Substitutions in a nanobody against a Lactiplantibacillus fabifermentans extracellular protein

An arginine next to the C terminus of the target sequence offers a binder both a long side chain to lie against and a charged tip for hydrogen bonds. The target is an extracellular protein from Lactiplantibacillus fabifermentans, or possibly one domain of it, and the binder is a 120-residue nanobody.

Target sequence: MRKRWWLLGLLVVILGLGWLGYDHIYLESDNHATQMIDTQLNTAVKSSHHTDLLKLAKDTKTEQFIRKIPKNAQFSETSGFQGGSKHDGLYVTAIDHHTIDLDVEQTGRTTWRVTKISVRS

Starting nanobody: EVQLAESGGGLVEPGGSLRLSCAASGRISKIFLMGWGRQAPGKQRELVATITSSRFPYYVDSVKGRFTISRDNAKNTVYLQMNSLKPEDTAVYYCNANFRDVDGRVPFSWGQGTQVTVSS

This is the structural model for those sequences.
Amino acid sequence: MRKRWWLLGLLVVILGLGWLGYDHIYLESDNHATQMIDTQLNTAVKSSHHTDLLKLAKDTKTEQFIRKIPKNAQFSETSGFQGGSKHDGLYVTAIDHHTIDLDVEQTGRTTWRVTKISVRS
Amino acid sequence: EVQLAESGGGLVEPGGSLRLSCAASGRISKIFLMGWGRQAPGKQRELVATITSSRFPYYVDSVKGRFTISRDNAKNTVYLQMNSLKPEDTAVYYCNANFRDVDGRVPFSWGQGTQVTVSS
Repeated sequence: MRKRWWLLGLLVVILGLGWLGYDHIYLESDNHATQMIDTQLNTAVKSSHHTDLLKLAKDTKTEQFIRKIPKNAQFSETSGFQGGSKHDGLYVTAIDHHTIDLDVEQTGRTTWRVTKISVRS
Repeated sequence: EVQLAESGGGLVEPGGSLRLSCAASGRISKIFLMGWGRQAPGKQRELVATITSSRFPYYVDSVKGRFTISRDNAKNTVYLQMNSLKPEDTAVYYCNANFRDVDGRVPFSWGQGTQVTVSS
């Protein structure tokens, strides 16, 4: 009976260490951030008339570009973190043969949100 | 798996020049973006310059007119020509590459960095 308590305690420690490793290796990683950003952008581009993308436009040049994006276009080639701060980080992606600069906020230890986009000239 | 090899860092006086190089090797189908970031002590890594596979460059404002990025697509190599260097440019410079692997994922890599020191 008491030896089974030690085995259960060891299992809990092993599972806890495994979760901490997953949490620090993947959930905080740039790969996870890039996947979240890519998903947000490709969800926004599917909105009617790209309305959710238009909300993110940093300037009028970018608004005009978004209105011309083909209906079936998708963001691809989303980069890892390029530089900046947790509150204003820089990422890069592409759509319709154009490079798009992304302003990204880290909203939590494992969460990121695209705040603005701008087309690179 | 991709390896990035930076070279060309060093110590230089203000107003001097350095040329950084970075070659990417490994299992690569296409590198769509290469670039340089830098990290000064106690700061987050900041963007310096990027260049697309079509060789369209981008520079942050602090380096425009002083730095020139270029790439050799055949060698998977990116270059950063740094002129008119200032003490504020002192940092570890990291190469990056954003590429598509054979599984359709878009992984990215950073090099180990090369130290650039500009001191009077």

All structures and binding outcomes here are computational estimates, and none has been measured. Numbering runs sequentially along each chain and follows no antibody scheme.

At the start, binder T50 and Y58 in CDR2 meet that arginine, target R120. In CDR1, K30 and F32 engage target E77, and L33 lies against target V92. In CDR3, N98 contacts target S79 and G80, while F108 rests on target D30 and G80. Each design is compared with the parent sequence, meaning the best one so far.

(1) The Y58Q variant is predicted to bind the target worse and is dropped. The parent's tyrosine lies against target R120, whereas the variant cannot be placed reliably. Glutamine probably lacks the broad, flat surface that the ring supplies.

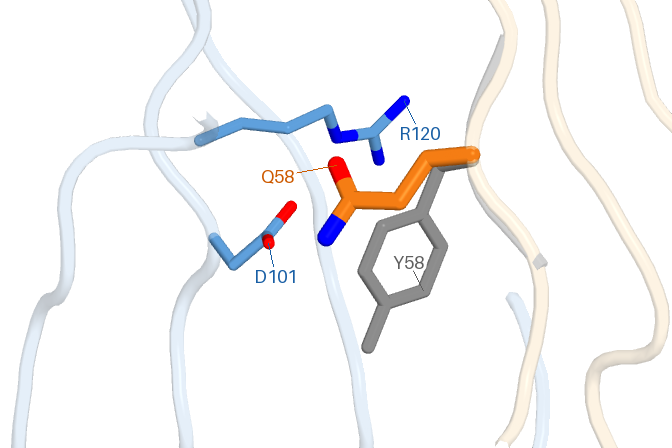
Y58Q is overlaid on the parent's pose near target D101 and R120, with the old side chain gray, the new one orange and target residues blue. Only one of the repeated predictions is pictured each time, with dashes for its possible hydrogen bonds; some don't hold up in repeat predictions, and the text doesn't count them.

(2) T52S/F99Y renders the binder more potent in predicted binding and becomes the parent sequence. In CDR2, T52 only grazes target T99, but the smaller serine settles against it and forms a hydrogen bond. Binder position 99 in CDR3 makes no lasting contact either way. CDR1 gains contacts with target E77, S79 and Q82, while binder N96 and W110 lose their hold on target Q82. The serine is the likelier contributor, although neither substitution is tested alone.

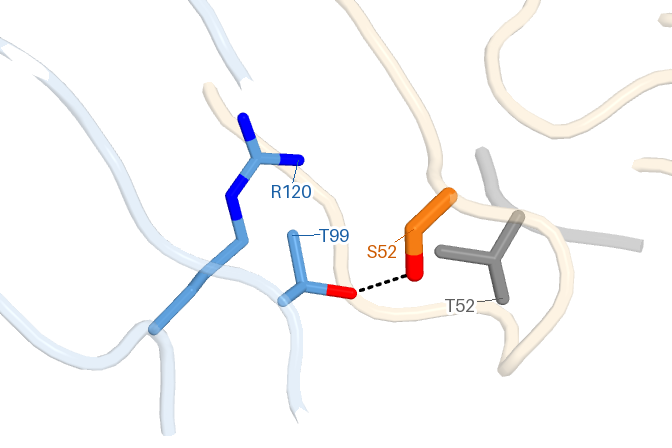
T52S is shown beside target T99 and R120.

(3) F56L amounts to an upgrade in modelled binding and is carried forward. Both residues at this CDR2 position touch target R120 and S121 and hydrogen-bond to R120 through the backbone, so the ring appears dispensable. Binder S52 loses its hydrogen bond to target T99. These contacts do not explain the gain.

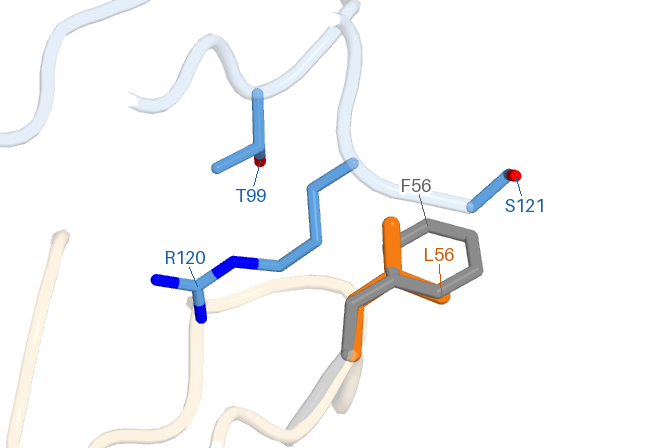
F56L is shown with target T99, R120 and S121.

(4) Once V106P/P107G/F108K is introduced, the binder is expected to hold the target more tightly, and all three CDR3 substitutions are kept. Where F108 rests on target D30 and G80, lysine forms a salt bridge with D30 and a hydrogen bond to target N31. A flexible cation plausibly suits this acidic, polar spot better than a hydrophobic ring. Binder P106 and G107 make no stable contact but may reshape the loop, so the credit cannot be divided. Elsewhere, binder S52 regains its hydrogen bond and L56 leaves target S121.

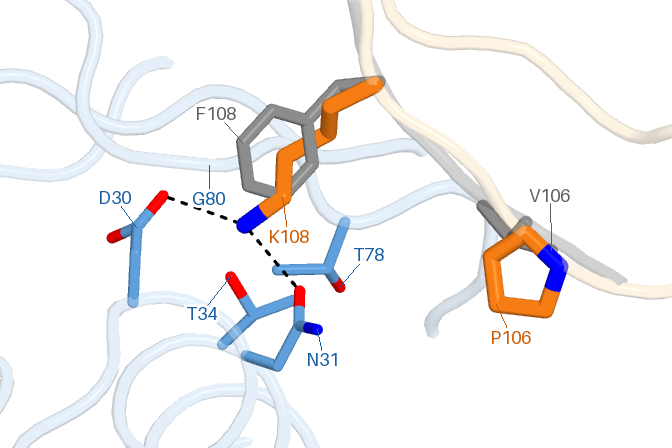
F108K and V106P are shown with target D30, N31, T34, T78 and G80.

(5) The K30R/I51E/K108H variant is dropped, with far worse predicted binding. Binder R30 keeps the salt bridge to target E77 but loses the close packing, and E51 gives up a marginal contact with target R120. H108 touches target G80 in place of the bonds to D30 and N31, as might be expected of a shorter, mostly neutral side chain. That loss is a plausible cause, though a charge at binder position 51 could also disturb the fold.

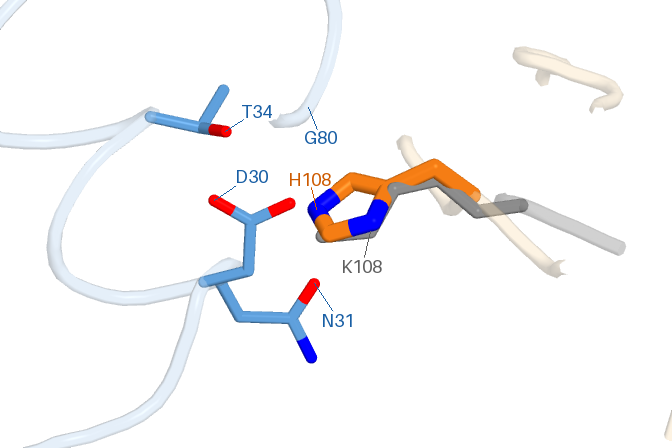
K108H is shown with target D30, N31, T34 and G80.

(6) Y58N/K108D renders the binder far less potent in computed binding, and the parent stands. No dependable complex emerges. Asparagine removes the ring at position 58, which by now lies on target L90, and aspartate would bring a negative charge toward target D30. Either change could be responsible.

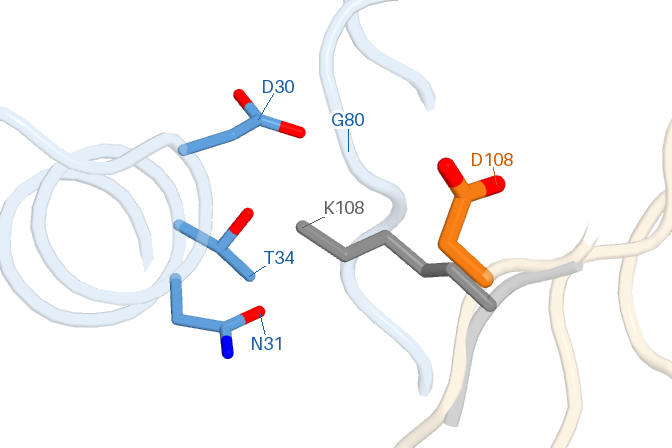
K108D is overlaid on the parent's pose near target D30, N31, T34 and G80.

(7) N98R is a large downgrade to predicted binding and is discarded. Binder N98 fits against target S79 and hydrogen-bonds to the backbone of target G80, while the variant has no reliable placement. Arginine is probably too long for a position so close to the target's main chain.

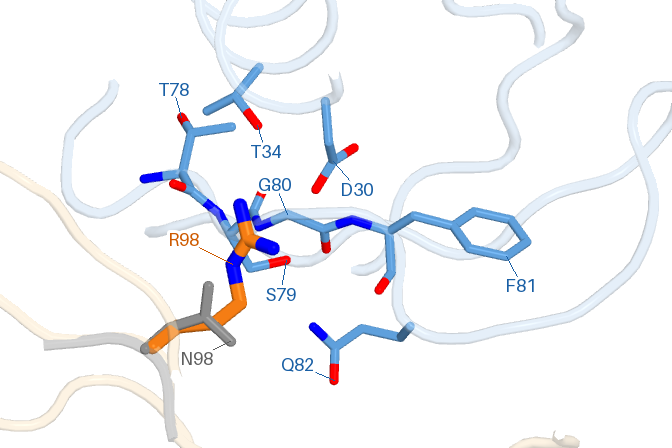
N98R is overlaid on the parent's pose beside target residues including S79, G80 and Q82.

(8) With K30T/S52I in place, the binder is predicted to bind much more loosely, so the parent is retained. The variant's position on the target is uncertain. Threonine cannot reproduce the salt bridge from binder K30 to target E77, and isoleucine puts bulk where a hydroxyl bonds to target T99. The two effects are not separated.

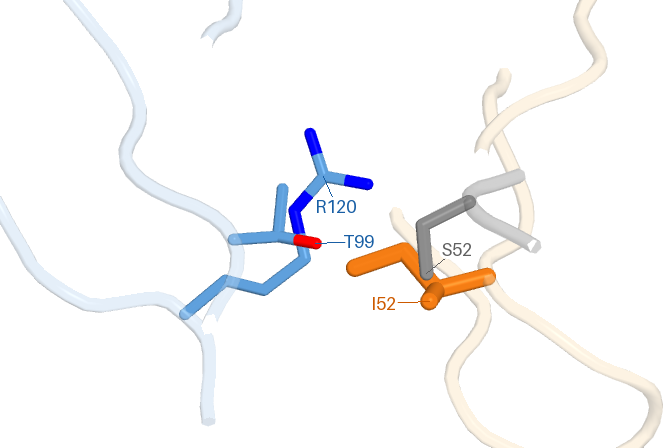
S52I is shown beside target T99 and R120.

(9) The T50G variant binds far worse in the model and is dropped. Glycine removes the side chain of a residue that hydrogen-bonds to target R120, and no convincing complex forms. That bond is probably important, although added flexibility at the start of CDR2 may contribute.

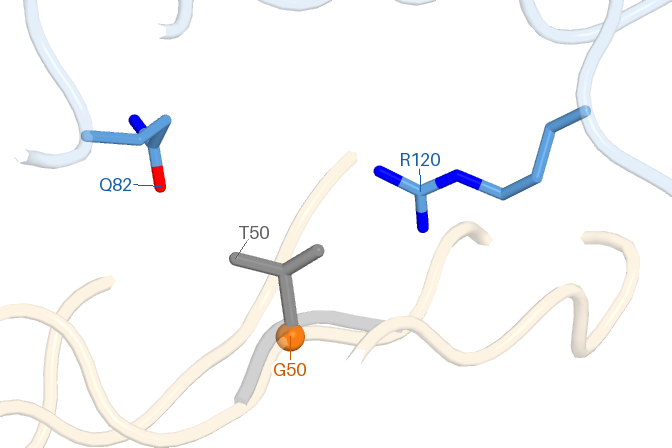
T50G is overlaid on the parent's pose near target Q82 and R120.

(10) Y58F leaves the binder about as potent in predicted binding, and the parent keeps its tyrosine. Phenylalanine lies on target L90 just as tyrosine does. Together with Y58Q, this suggests that the ring matters and the hydroxyl adds little.

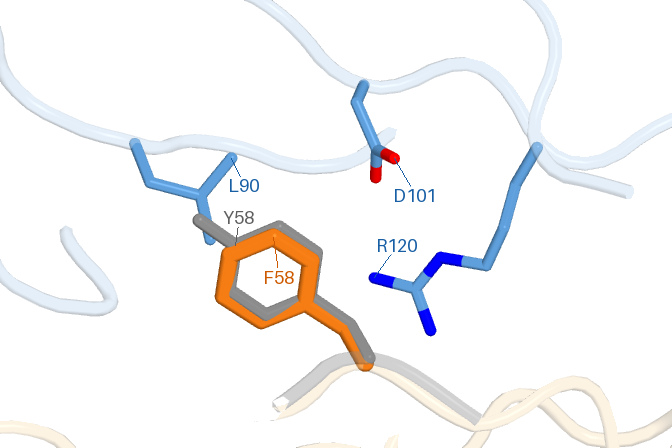
Y58F is shown with target L90, D101 and R120.

(11) F32V/L33H/N96Q represents a severe downgrade to modelled binding and is not kept. In the parent, F32 covers target E77, T78 and S79, L33 meets target Q82 and V92, and N96 in CDR3 only brushes target Q82. The variant cannot be positioned with confidence. Less surface at 32 and more polarity at 33 may spoil the fit of CDR1, but no single substitution can be blamed.

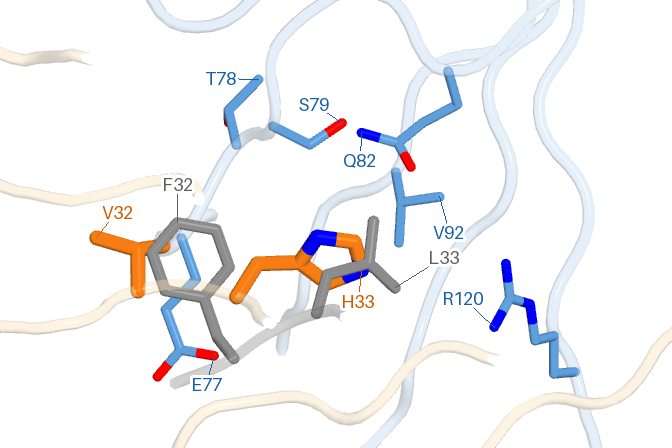
L33H and F32V are shown with target residues including E77, S79, Q82 and V92.

(12) Once I51L/Y58W/N98R is introduced, binding is expected to be far looser, and the parent is unchanged. The substitutions alter a faint contact with target R120, enlarge the ring on target L90 and replace the asparagine bonded to target G80, leaving no trustworthy complex. N98R is very damaging alone, so little can be inferred about the other two.

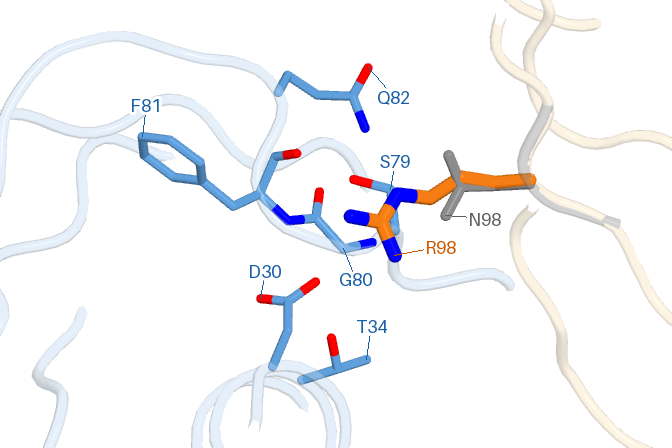
N98R is overlaid on the parent's pose near target residues including S79, G80 and F81.

(13) The P57W variant is predicted to bind far worse and is dropped. It has no settled placement, yet P57 in CDR2 scarcely reaches target R120, so lost contacts do not explain the result. Proline may hold neighboring L56 and Y58 in position, or tryptophan may simply be too large.

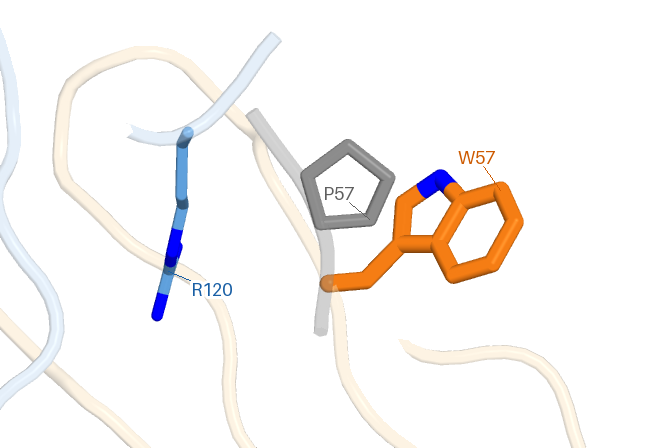
P57W is shown beside target R120.

(14) N98L renders the binder much less potent in computed binding and is discarded. Leucine is close to asparagine in size, but its side chain cannot hydrogen-bond to the backbone of target G80, and no reliable complex results. Taken with N98R, this points to a need for both compactness and polarity.

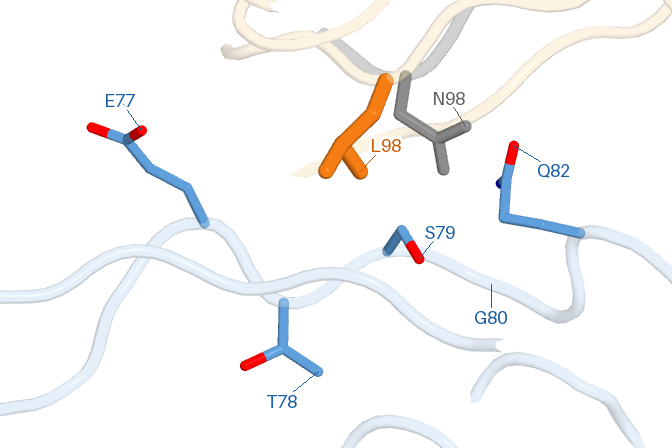
N98L is shown with target E77, T78, S79, G80 and Q82.

(15) F32N counts as a downgrade to predicted binding and is not carried forward. Asparagine still touches target E77 but no longer reaches T78 or S79. The broad ring seems necessary to span this stretch of the target loop.

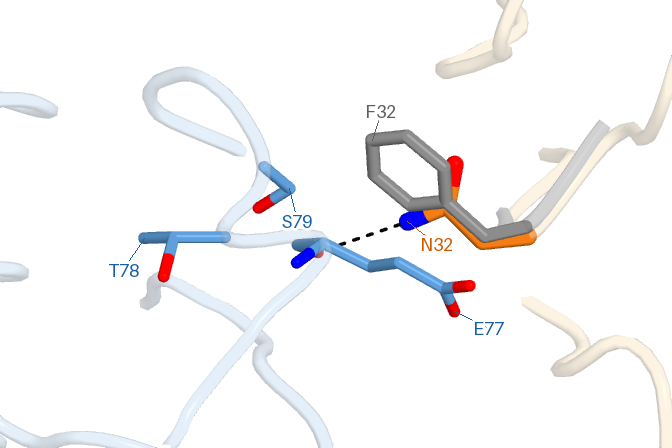
F32N is shown with target E77, T78 and S79.

(16) With F32R, the binder is modelled to hold the target far more loosely, and the parent stands. Arginine gains a salt bridge to target E77 and a hydrogen bond to its backbone, but leaves target T78 and S79. Meanwhile, binder K30 loses its contacts with E77, and binder S52 its hydrogen bond to target T99. The new salt bridge apparently just displaces an existing one, at the cost of the ring's coverage.

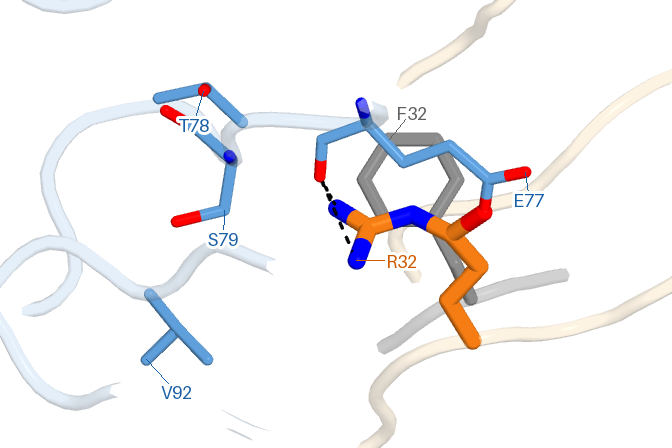
F32R is shown with target E77, T78, S79 and V92.

The best sequence overall is design 4, which carries T52S/F56L/F99Y/V106P/P107G/F108K. It is predicted to bind far better than the starting nanobody, and its interface is modelled with confidence.

Final nanobody: EVQLAESGGGLVEPGGSLRLSCAASGRISKIFLMGWGRQAPGKQRELVATISSSRLPYYVDSVKGRFTISRDNAKNTVYLQMNSLKPEDTAVYYCNANYRDVDGRPGKSWGQGTQVTVSS

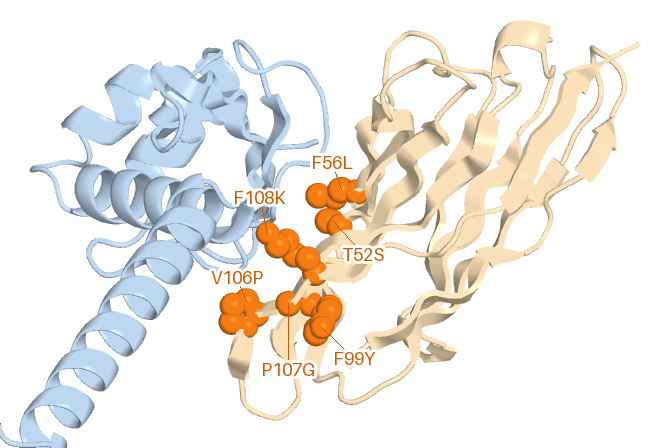
The final complex is shown with the target pale blue, the binder pale orange and the side chains that differ from the start as orange spheres.

The predictions favor a binder that gives each of two acidic target residues a cationic partner: K30 for target E77 and K108 for target D30, although both positions are varied only alongside others. Along the target loop from E77 to G80, they favor a broad ring at binder position 32 and a compact hydrogen-bonding asparagine at 98, with L33 nearby on target Q82 and V92. In CDR2, the preferred arrangement has T50 and L56 on target R120, a small hydroxyl side chain at 52 for target T99, proline at 57, and tyrosine or phenylalanine at 58 over target L90.

The same predictions argue against exchanging the rings at binder positions 32 and 58 for polar side chains, adding a second cation that competes for target E77, stripping the side chain from binder position 50, placing tryptophan at 57, or putting a long or nonpolar residue at 98.